Side-chain swaps in a minibinder against a bacterial AbiEii/AbiGii toxin

The target is a bacterial nucleotidyl transferase of the AbiEii/AbiGii toxin family, or possibly one domain of it: MASLTLDHPESLVPEARAVLSRMGPLAWAQDFYLAGSAALALYTGHRPVSDLDLMSNANRLTSPDRRDLLGELLALDSATEVETARDGYLSVRVGGAVGVRFFYYPYPLVHPFEDFAGLAVASAADLGLMKLGAIISRGTRRDFVDLYLLCRRLPLAELLPLAEDKFGHVRDFLLQALKGLADLSEIEGEPMPRLSVPLEWGEVEAWLRAQVRELGRAHVGLGT

The starting design is a 63-residue minibinder: MTPELIQQEKENAEYLKIFDEFIALDPKIFPDKKEMKEFERKLRAKKEKFIEEARKELKERLK

The two are predicted to dock like this:
Amino acid sequence: MASLTLDHPESLVPEARAVLSRMGPLAWAQDFYLAGSAALALYTGHRPVSDLDLMSNANRLTSPDRRDLLGELLALDSATEVETARDGYLSVRVGGAVGVRFFYYPYPLVHPFEDFAGLAVASAADLGLMKLGAIISRGTRRDFVDLYLLCRRLPLAELLPLAEDKFGHVRDFLLQALKGLADLSEIEGEPMPRLSVPLEWGEVEAWLRAQVRELGRAHVGLGT
Amino acid sequence: MTPELIQQEKENAEYLKIFDEFIALDPKIFPDKKEMKEFERKLRAKKEKFIEEARKELKERLK
Repeated sequence: MASLTLDHPESLVPEARAVLSRMGPLAWAQDFYLAGSAALALYTGHRPVSDLDLMSNANRLTSPDRRDLLGELLALDSATEVETARDGYLSVRVGGAVGVRFFYYPYPLVHPFEDFAGLAVASAADLGLMKLGAIISRGTRRDFVDLYLLCRRLPLAELLPLAEDKFGHVRDFLLQALKGLADLSEIEGEPMPRLSVPLEWGEVEAWLRAQVRELGRAHVGLGT
Repeated sequence: MTPELIQQEKENAEYLKIFDEFIALDPKIFPDKKEMKEFERKLRAKKEKFIEEARKELKERLK
């Protein structure tokens, strides 16, 4: 198992960390796990994050489910406001400051959860795969930077064999991911995200090209 | 054709576009021009194999 731990609690801005710590021990929160940018930054420490993404493979977030969840959130903080609600999704703002988004996300986990403040957190491998899934659709410069910094400690070659276990429904996930990693044309005008570590886009771009070359060669059978 | 077969043909067409889009990308993935041509050749062969398999599957389902 890769030696990635949740060593960067400072990545959560104070308000978000406070909300997460208050909800983590609560019974209803055990239906969810932390994912997205907040979870990734707990592993990497590369940028500050103010919003929380919570996933569940069991809570379908139907109208009754969302009603029950909102009741719990109001008990946690009476100033909680709903921003968006639909089947499979609830977005709220807690304390006027912290965005918290809830997703029904029915894909299997490839590695065990980690724990932070009583809340389950997606593994680095699961987060890497989720990031690749997003890149298949449309990668942003932030997505590529996030992936690069994760993959400095969890190589892409170790992630991609796990994709069938999580996204077995996606035809030829590897080919689609490699195409997404190679297609940088749509992000030419995007700024670098604000980072807590020094990093130039040229370094990320060089890494992406090398990964596509190495893994693409293996995929089409040029290796061995 | 049934609605299921029509949907399958749409999905097959979307998958085939991925090969064409990847081949058309202009990053210098392989510094060696000979290796770049070999990669492209193998990617095209993978596409053609998929076309043949999809054609056979459709023929079976229309029996």

The site is a mostly helical surface. Target residues Leu175, Leu178, Ala182, Val212, Val220 and Leu222 offer nonpolar contacts, while Arg171, Asp172, Lys179, Asp183, Arg213 and Arg217 supply charges. The binder meets it with two helices joined by a loop. Every target residue discussed is numbered above 170, so lower numbers always belong to the binder.

All structures and binding outcomes here are computed, and none has been measured. Each round makes a few swaps in the best design so far, called the reference, and is judged against it.

Round 1 changes Gln8 to Leu, Phe19 to Ile and Glu35 to Trp in the starting design. Computed binding goes down sharply. In the reference, Gln8 grazes target Arg171, Phe19 rests on Leu175, and Glu35 forms a salt bridge with Arg217. The variant has no reliable pose, so its contacts are unknown. Trading a charge pair for a bulky ring may hurt, but so may a β-branched isoleucine within a helix.

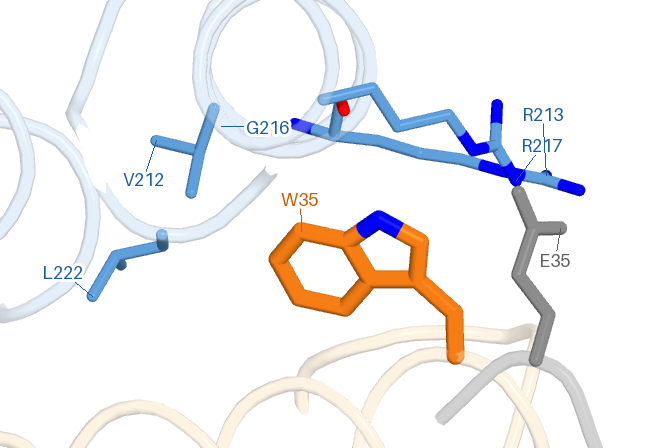
Glu35 to Trp near target Arg213, Arg217 and Leu222, with the old side chain gray, the new one orange and target residues blue. These views use one predicted model apiece and draw its polar contacts as dashes; the text follows the consensus of the predictions, so the two can differ.

Round 2 swaps Gln8 to Met and Leu25 to Asn, giving a poorer predicted binder. Leu25 lies against target Ala182 and Asp183, whereas asparagine only brushes Asp183. Met8 makes no lasting contact. The likelier cost is the loss of nonpolar cover over Ala182, whose methyl group offers an amide nothing to bond with.

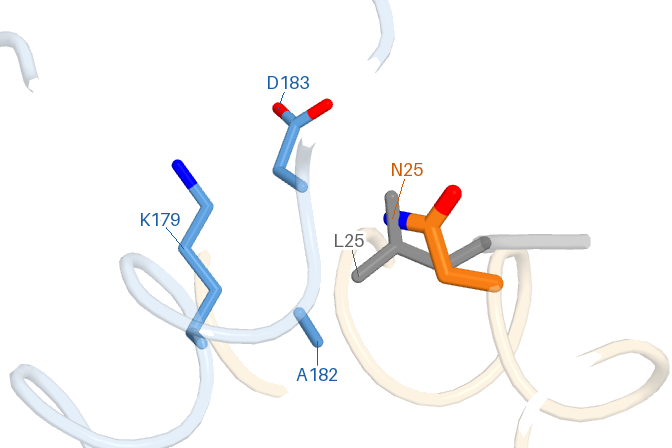
Leu25 to Asn beside target Lys179, Ala182 and Asp183.

In round 3, Phe30 to Tyr comes with Glu35 to Gln, and the modelled interaction gets much weaker. Phe30, in the binder's loop, leans on target Arg213 and Arg217, so both swaps alter partners of Arg217. One adds a hydroxyl and the other removes a negative charge. Either could unsettle this corner, but the variant cannot be placed with enough confidence to tell.

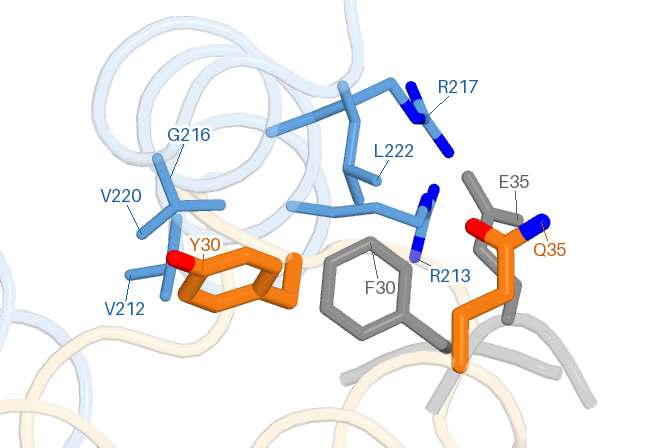
Phe30 to Tyr and Glu35 to Gln, laid onto the reference pose near target Arg213, Arg217 and Val220.

Round 4 combines Leu25 to Trp, Phe30 to Pro and Glu35 to Asp. By the model, this design is far less likely to bind, and again no trustworthy pose emerges. Tryptophan may be too large for leucine's place by target Ala182. Proline removes the aromatic ring beside Arg213 and Arg217 and restricts the loop's backbone, while aspartate shortens the acid facing Arg217. Their effects cannot be separated.

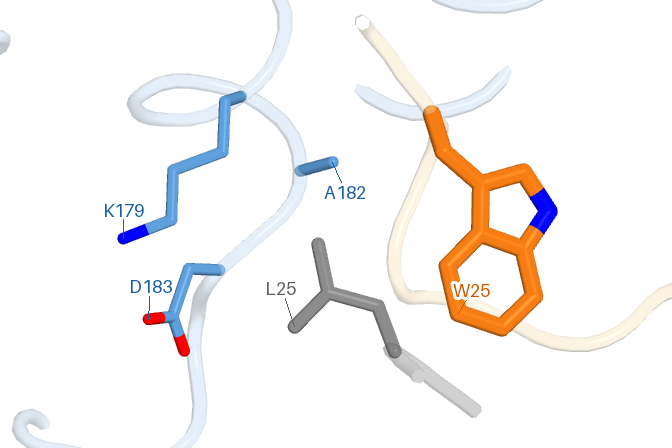
Leu25 to Trp, laid onto the reference pose beside target Lys179, Ala182 and Asp183.

Round 5 changes Leu5 to Glu and Leu62 to Gln. Computed binding stays about level. These positions lie near the two ends of the binder and make no steady target contact before or after, which probably explains why polar replacements are tolerated. The starting design remains the reference.

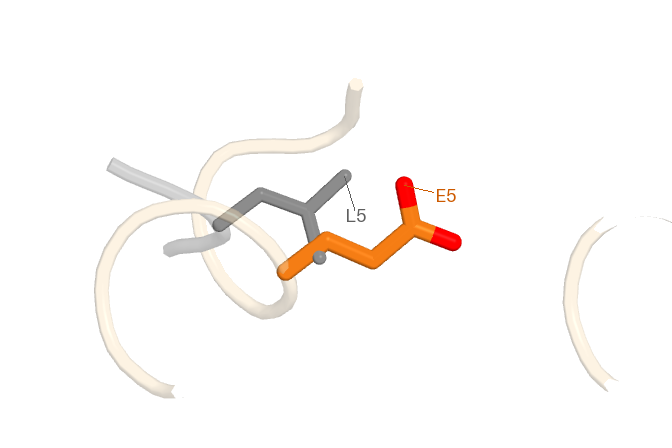
Leu5 to Glu, with no target residue near enough to draw.

Round 6 swaps Phe19 to Leu, Asp26 to Leu and Ala54 to Gly. The result is a far better predicted binder. Leu19, in the first helix, keeps the contact with target Leu175 using a smaller side chain, and positions 26 and 54 have no steady target contact in either form. Elsewhere, Lys46 reaches Leu175 as Ile18 leaves it, and Ile29 trades packing against Arg213 for Arg209. The helices may seat differently, but the contacts do not explain so large a gain. All three swaps enter the reference.

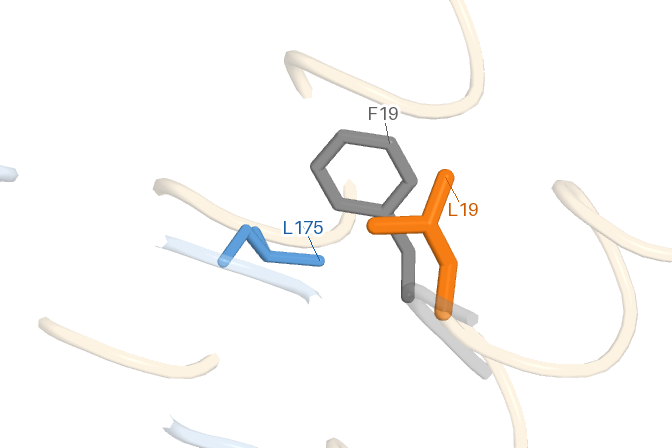
Phe19 to Leu next to target Leu175.

Round 7 pairs Glu35 to Asp with Phe50 to Val, and the modelled interaction gets stronger. Both positions, on the second helix, actually lose contact. Asp35 gives up the salt bridge and only skims target Arg217, and Val50 scarcely reaches Arg171, where the ring used to rest. The benefit may be indirect, since Asn12 gains a hydrogen bond to Arg171 and both Ile29 and Pro31 settle against Arg213. The two swaps are carried forward.

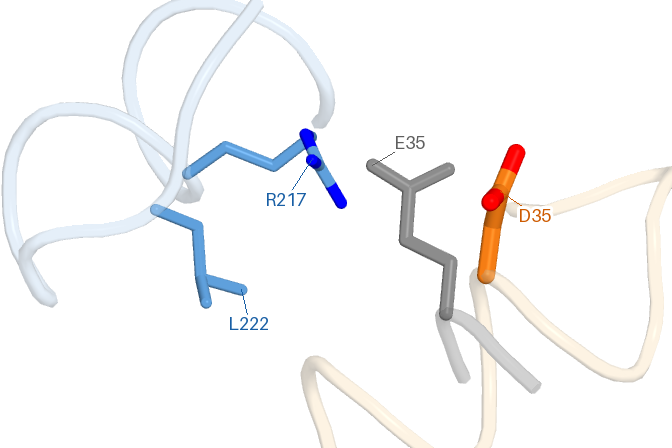
Glu35 to Asp near target Arg217 and Leu222.

With Ile29 to Leu and Val50 to Leu in round 8, computed binding goes down. Ile29, at the end of the first helix, fits among target Ala182, Arg209, Val212 and Arg213. Leucine keeps the backbone hydrogen bond to Arg213 but stops packing against it, as does Pro31. Position 50 stays marginal at Arg171, so the altered branching at 29 is the more plausible cause.

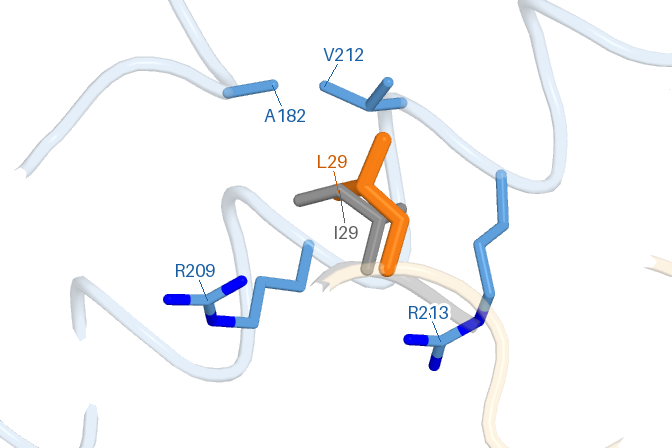
Ile29 to Leu among target Ala182, Arg209, Val212 and Arg213.

Round 9 changes Ala24 to Ser and Val50 to Trp. The model finds this design more likely to bind. Where valine hardly met target Arg171, tryptophan lies against both Arg171 and Asp172, and a broad aromatic face generally suits arginine. Glu11 gains a backbone hydrogen bond to Arg171 and Asp35 pairs with Arg217, although the salt bridges from Glu38 to Arg217 and Lys46 to Asp172 go. Position 24 stays off the target, making Trp50 the likelier, though unproven, contributor. Both swaps join the reference.

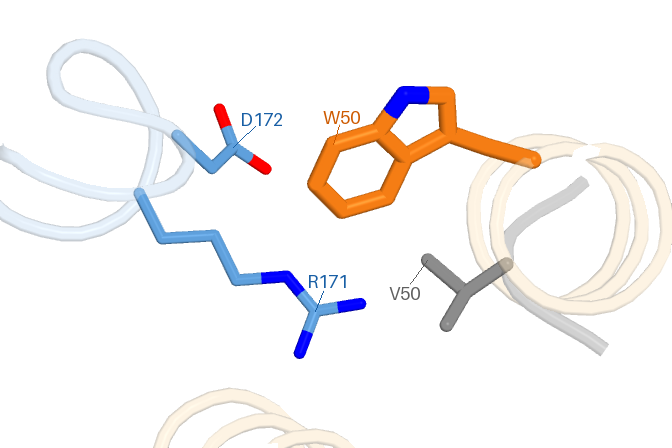
Val50 to Trp by target Arg171 and Asp172, with the old binder laid onto the new pose.

Round 10 tries Ile29 to Val and Glu38 to Lys, and the modelled interaction weakens. Valine retains target Val212 and the backbone hydrogen bond to Arg213, but no longer packs against Ala182, Arg209 or Arg213. Branching like isoleucine's is apparently not enough without its length. Lys38 also loosens the contact with Leu222 and adds positive charge toward an arginine-rich site.

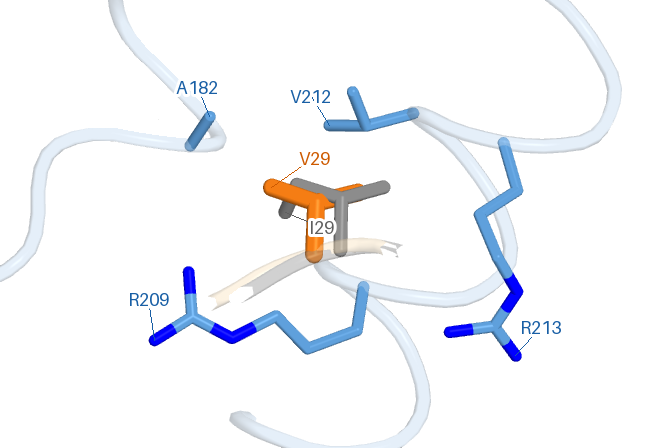
Ile29 to Val among target Ala182, Arg209, Val212 and Arg213.

Round 11 brings together Ile18 to Met, Ile29 to Leu and Phe39 to Val, producing a much poorer predicted binder. Phe39 covers target Gly216, Arg217 and Val220, whereas valine only grazes Arg217 and Leu222. Glycine leaves room on a helix surface that a ring can fill and valine probably cannot. Leu29 again loses its packing against Arg213. Met18 extends the contact at Gln176 to Leu175 and Lys179, without rescuing the combination.

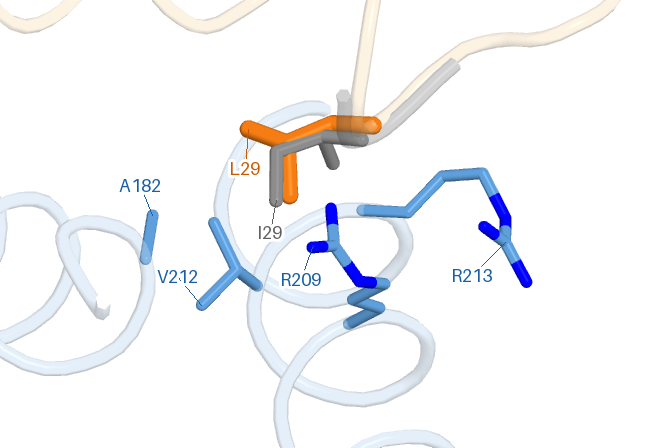
Ile29 to Leu, shown with target Ala182, Arg209, Val212 and Arg213.

Round 12 swaps Phe39 to Arg and Lys46 to Arg. Computed binding falls steeply. Arg39 leaves target Gly216 and Val220 and sets its positive charge close to Arg217, where repulsion is expected. Arg46 forms a salt bridge with Asp172, but gives up lysine's hydrogen bond to the His219 backbone and its packing against His219 and Val220. Either swap could account for the drop.

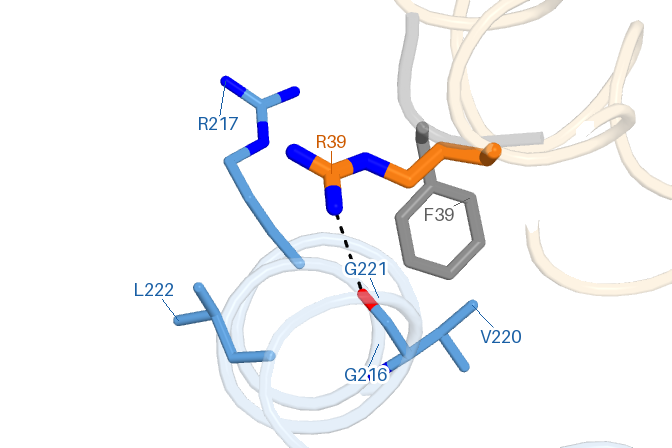
Phe39 to Arg near target Gly216, Arg217, Val220 and Leu222.

In round 13, Lys46 to Leu and Trp50 to Glu make binding less likely, by the model. A leucine side chain cannot donate the hydrogen bond to target His219, and Leu46 only just reaches Val220. Glu50 forms a salt bridge with Arg171 in place of the ring's contact with Arg171 and Asp172. The new charge pair seems not to repay these losses.

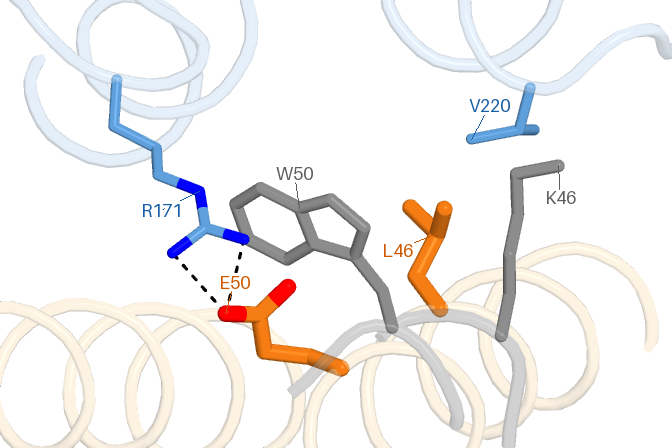
Lys46 to Leu and Trp50 to Glu by target Arg171 and Val220, with the old binder laid onto the new pose.

Round 14 changes Asp35 to Glu and Lys46 to Leu. The modelled interaction becomes far weaker. Glu35 keeps the salt bridge to target Arg217 and adds packing there, while Leu46 loses His219 and Val220 and merely brushes Asp172 and Leu175. Losing Lys46 is again a suspect. However, Phe30 also parts from Arg217 and Pro31 from Arg213, so the longer acid may disturb the loop.

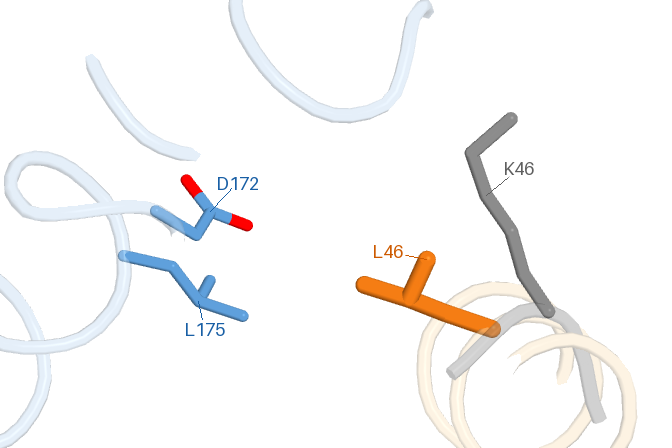
Lys46 to Leu near target Asp172 and Leu175, with the old binder laid onto the new pose.

Round 15 combines Glu21 to Asp, Phe22 to Met and Pro31 to Tyr, and yields a far poorer predicted binder. Asp21 preserves the salt bridge with target Lys179, and Tyr31 still meets Arg213. The clearest change is at 22, where phenylalanine spans Leu175, Leu178, Lys179 and Val212, but methionine reaches only Lys179 and Ala182. Leaving that nonpolar patch is the probable cost, along with Lys46 losing its hold on His219.

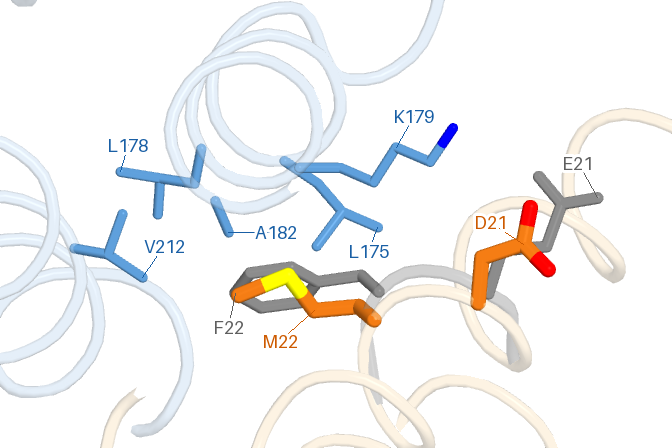
Phe22 to Met and Glu21 to Asp among target Leu175, Leu178, Lys179, Ala182 and Val212.

The best design overall is the reference from round 9, a far better predicted binder than the start, with a confidently modelled interface. It carries Phe19 to Leu, Ala24 to Ser, Asp26 to Leu, Glu35 to Asp, Phe50 to Trp and Ala54 to Gly.

Its sequence is: MTPELIQQEKENAEYLKILDEFISLLPKIFPDKKDMKEFERKLRAKKEKWIEEGRKELKERLK

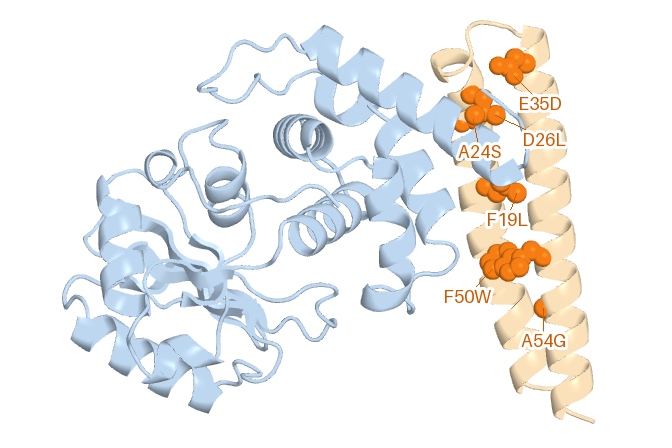
The whole final complex, with the target pale blue, the binder pale orange and side chains that differ from the start as orange spheres.

Against this target, the predictions favor well-fitted nonpolar side chains supported by specific polar contacts, though each preference is an inference because no swap was tested alone. The nonpolar set is Phe22 over target Leu175, Leu178 and Val212, Leu25 on Ala182, Ile29 against Val212 and Arg213, and Phe39 across Gly216 and Val220. Leucine suffices at 19, and together with Leu26 and Gly54 it brings the largest computed gain.

The target's arginines appear to welcome rings, with Phe30 beside Arg213 and Arg217 and Trp50 against Arg171, although position 50 also tolerates valine. The favored polar partners are an acid at 21 for Lys179, aspartate at 35 for Arg217, and lysine at 46 for the His219 backbone. Asn12 and Tyr15 hydrogen-bond to Arg171 and Asp172, but are never varied.

The predictions argue against giving up the rings at 22 and 39, reshaping Ile29 or Phe30, putting a polar or very bulky residue at 25, and replacing Lys46. They also disfavor removing the acid beside Arg217 or bringing positive charge close to it. A new salt bridge is no assurance of better computed binding when existing packing is lost to make it.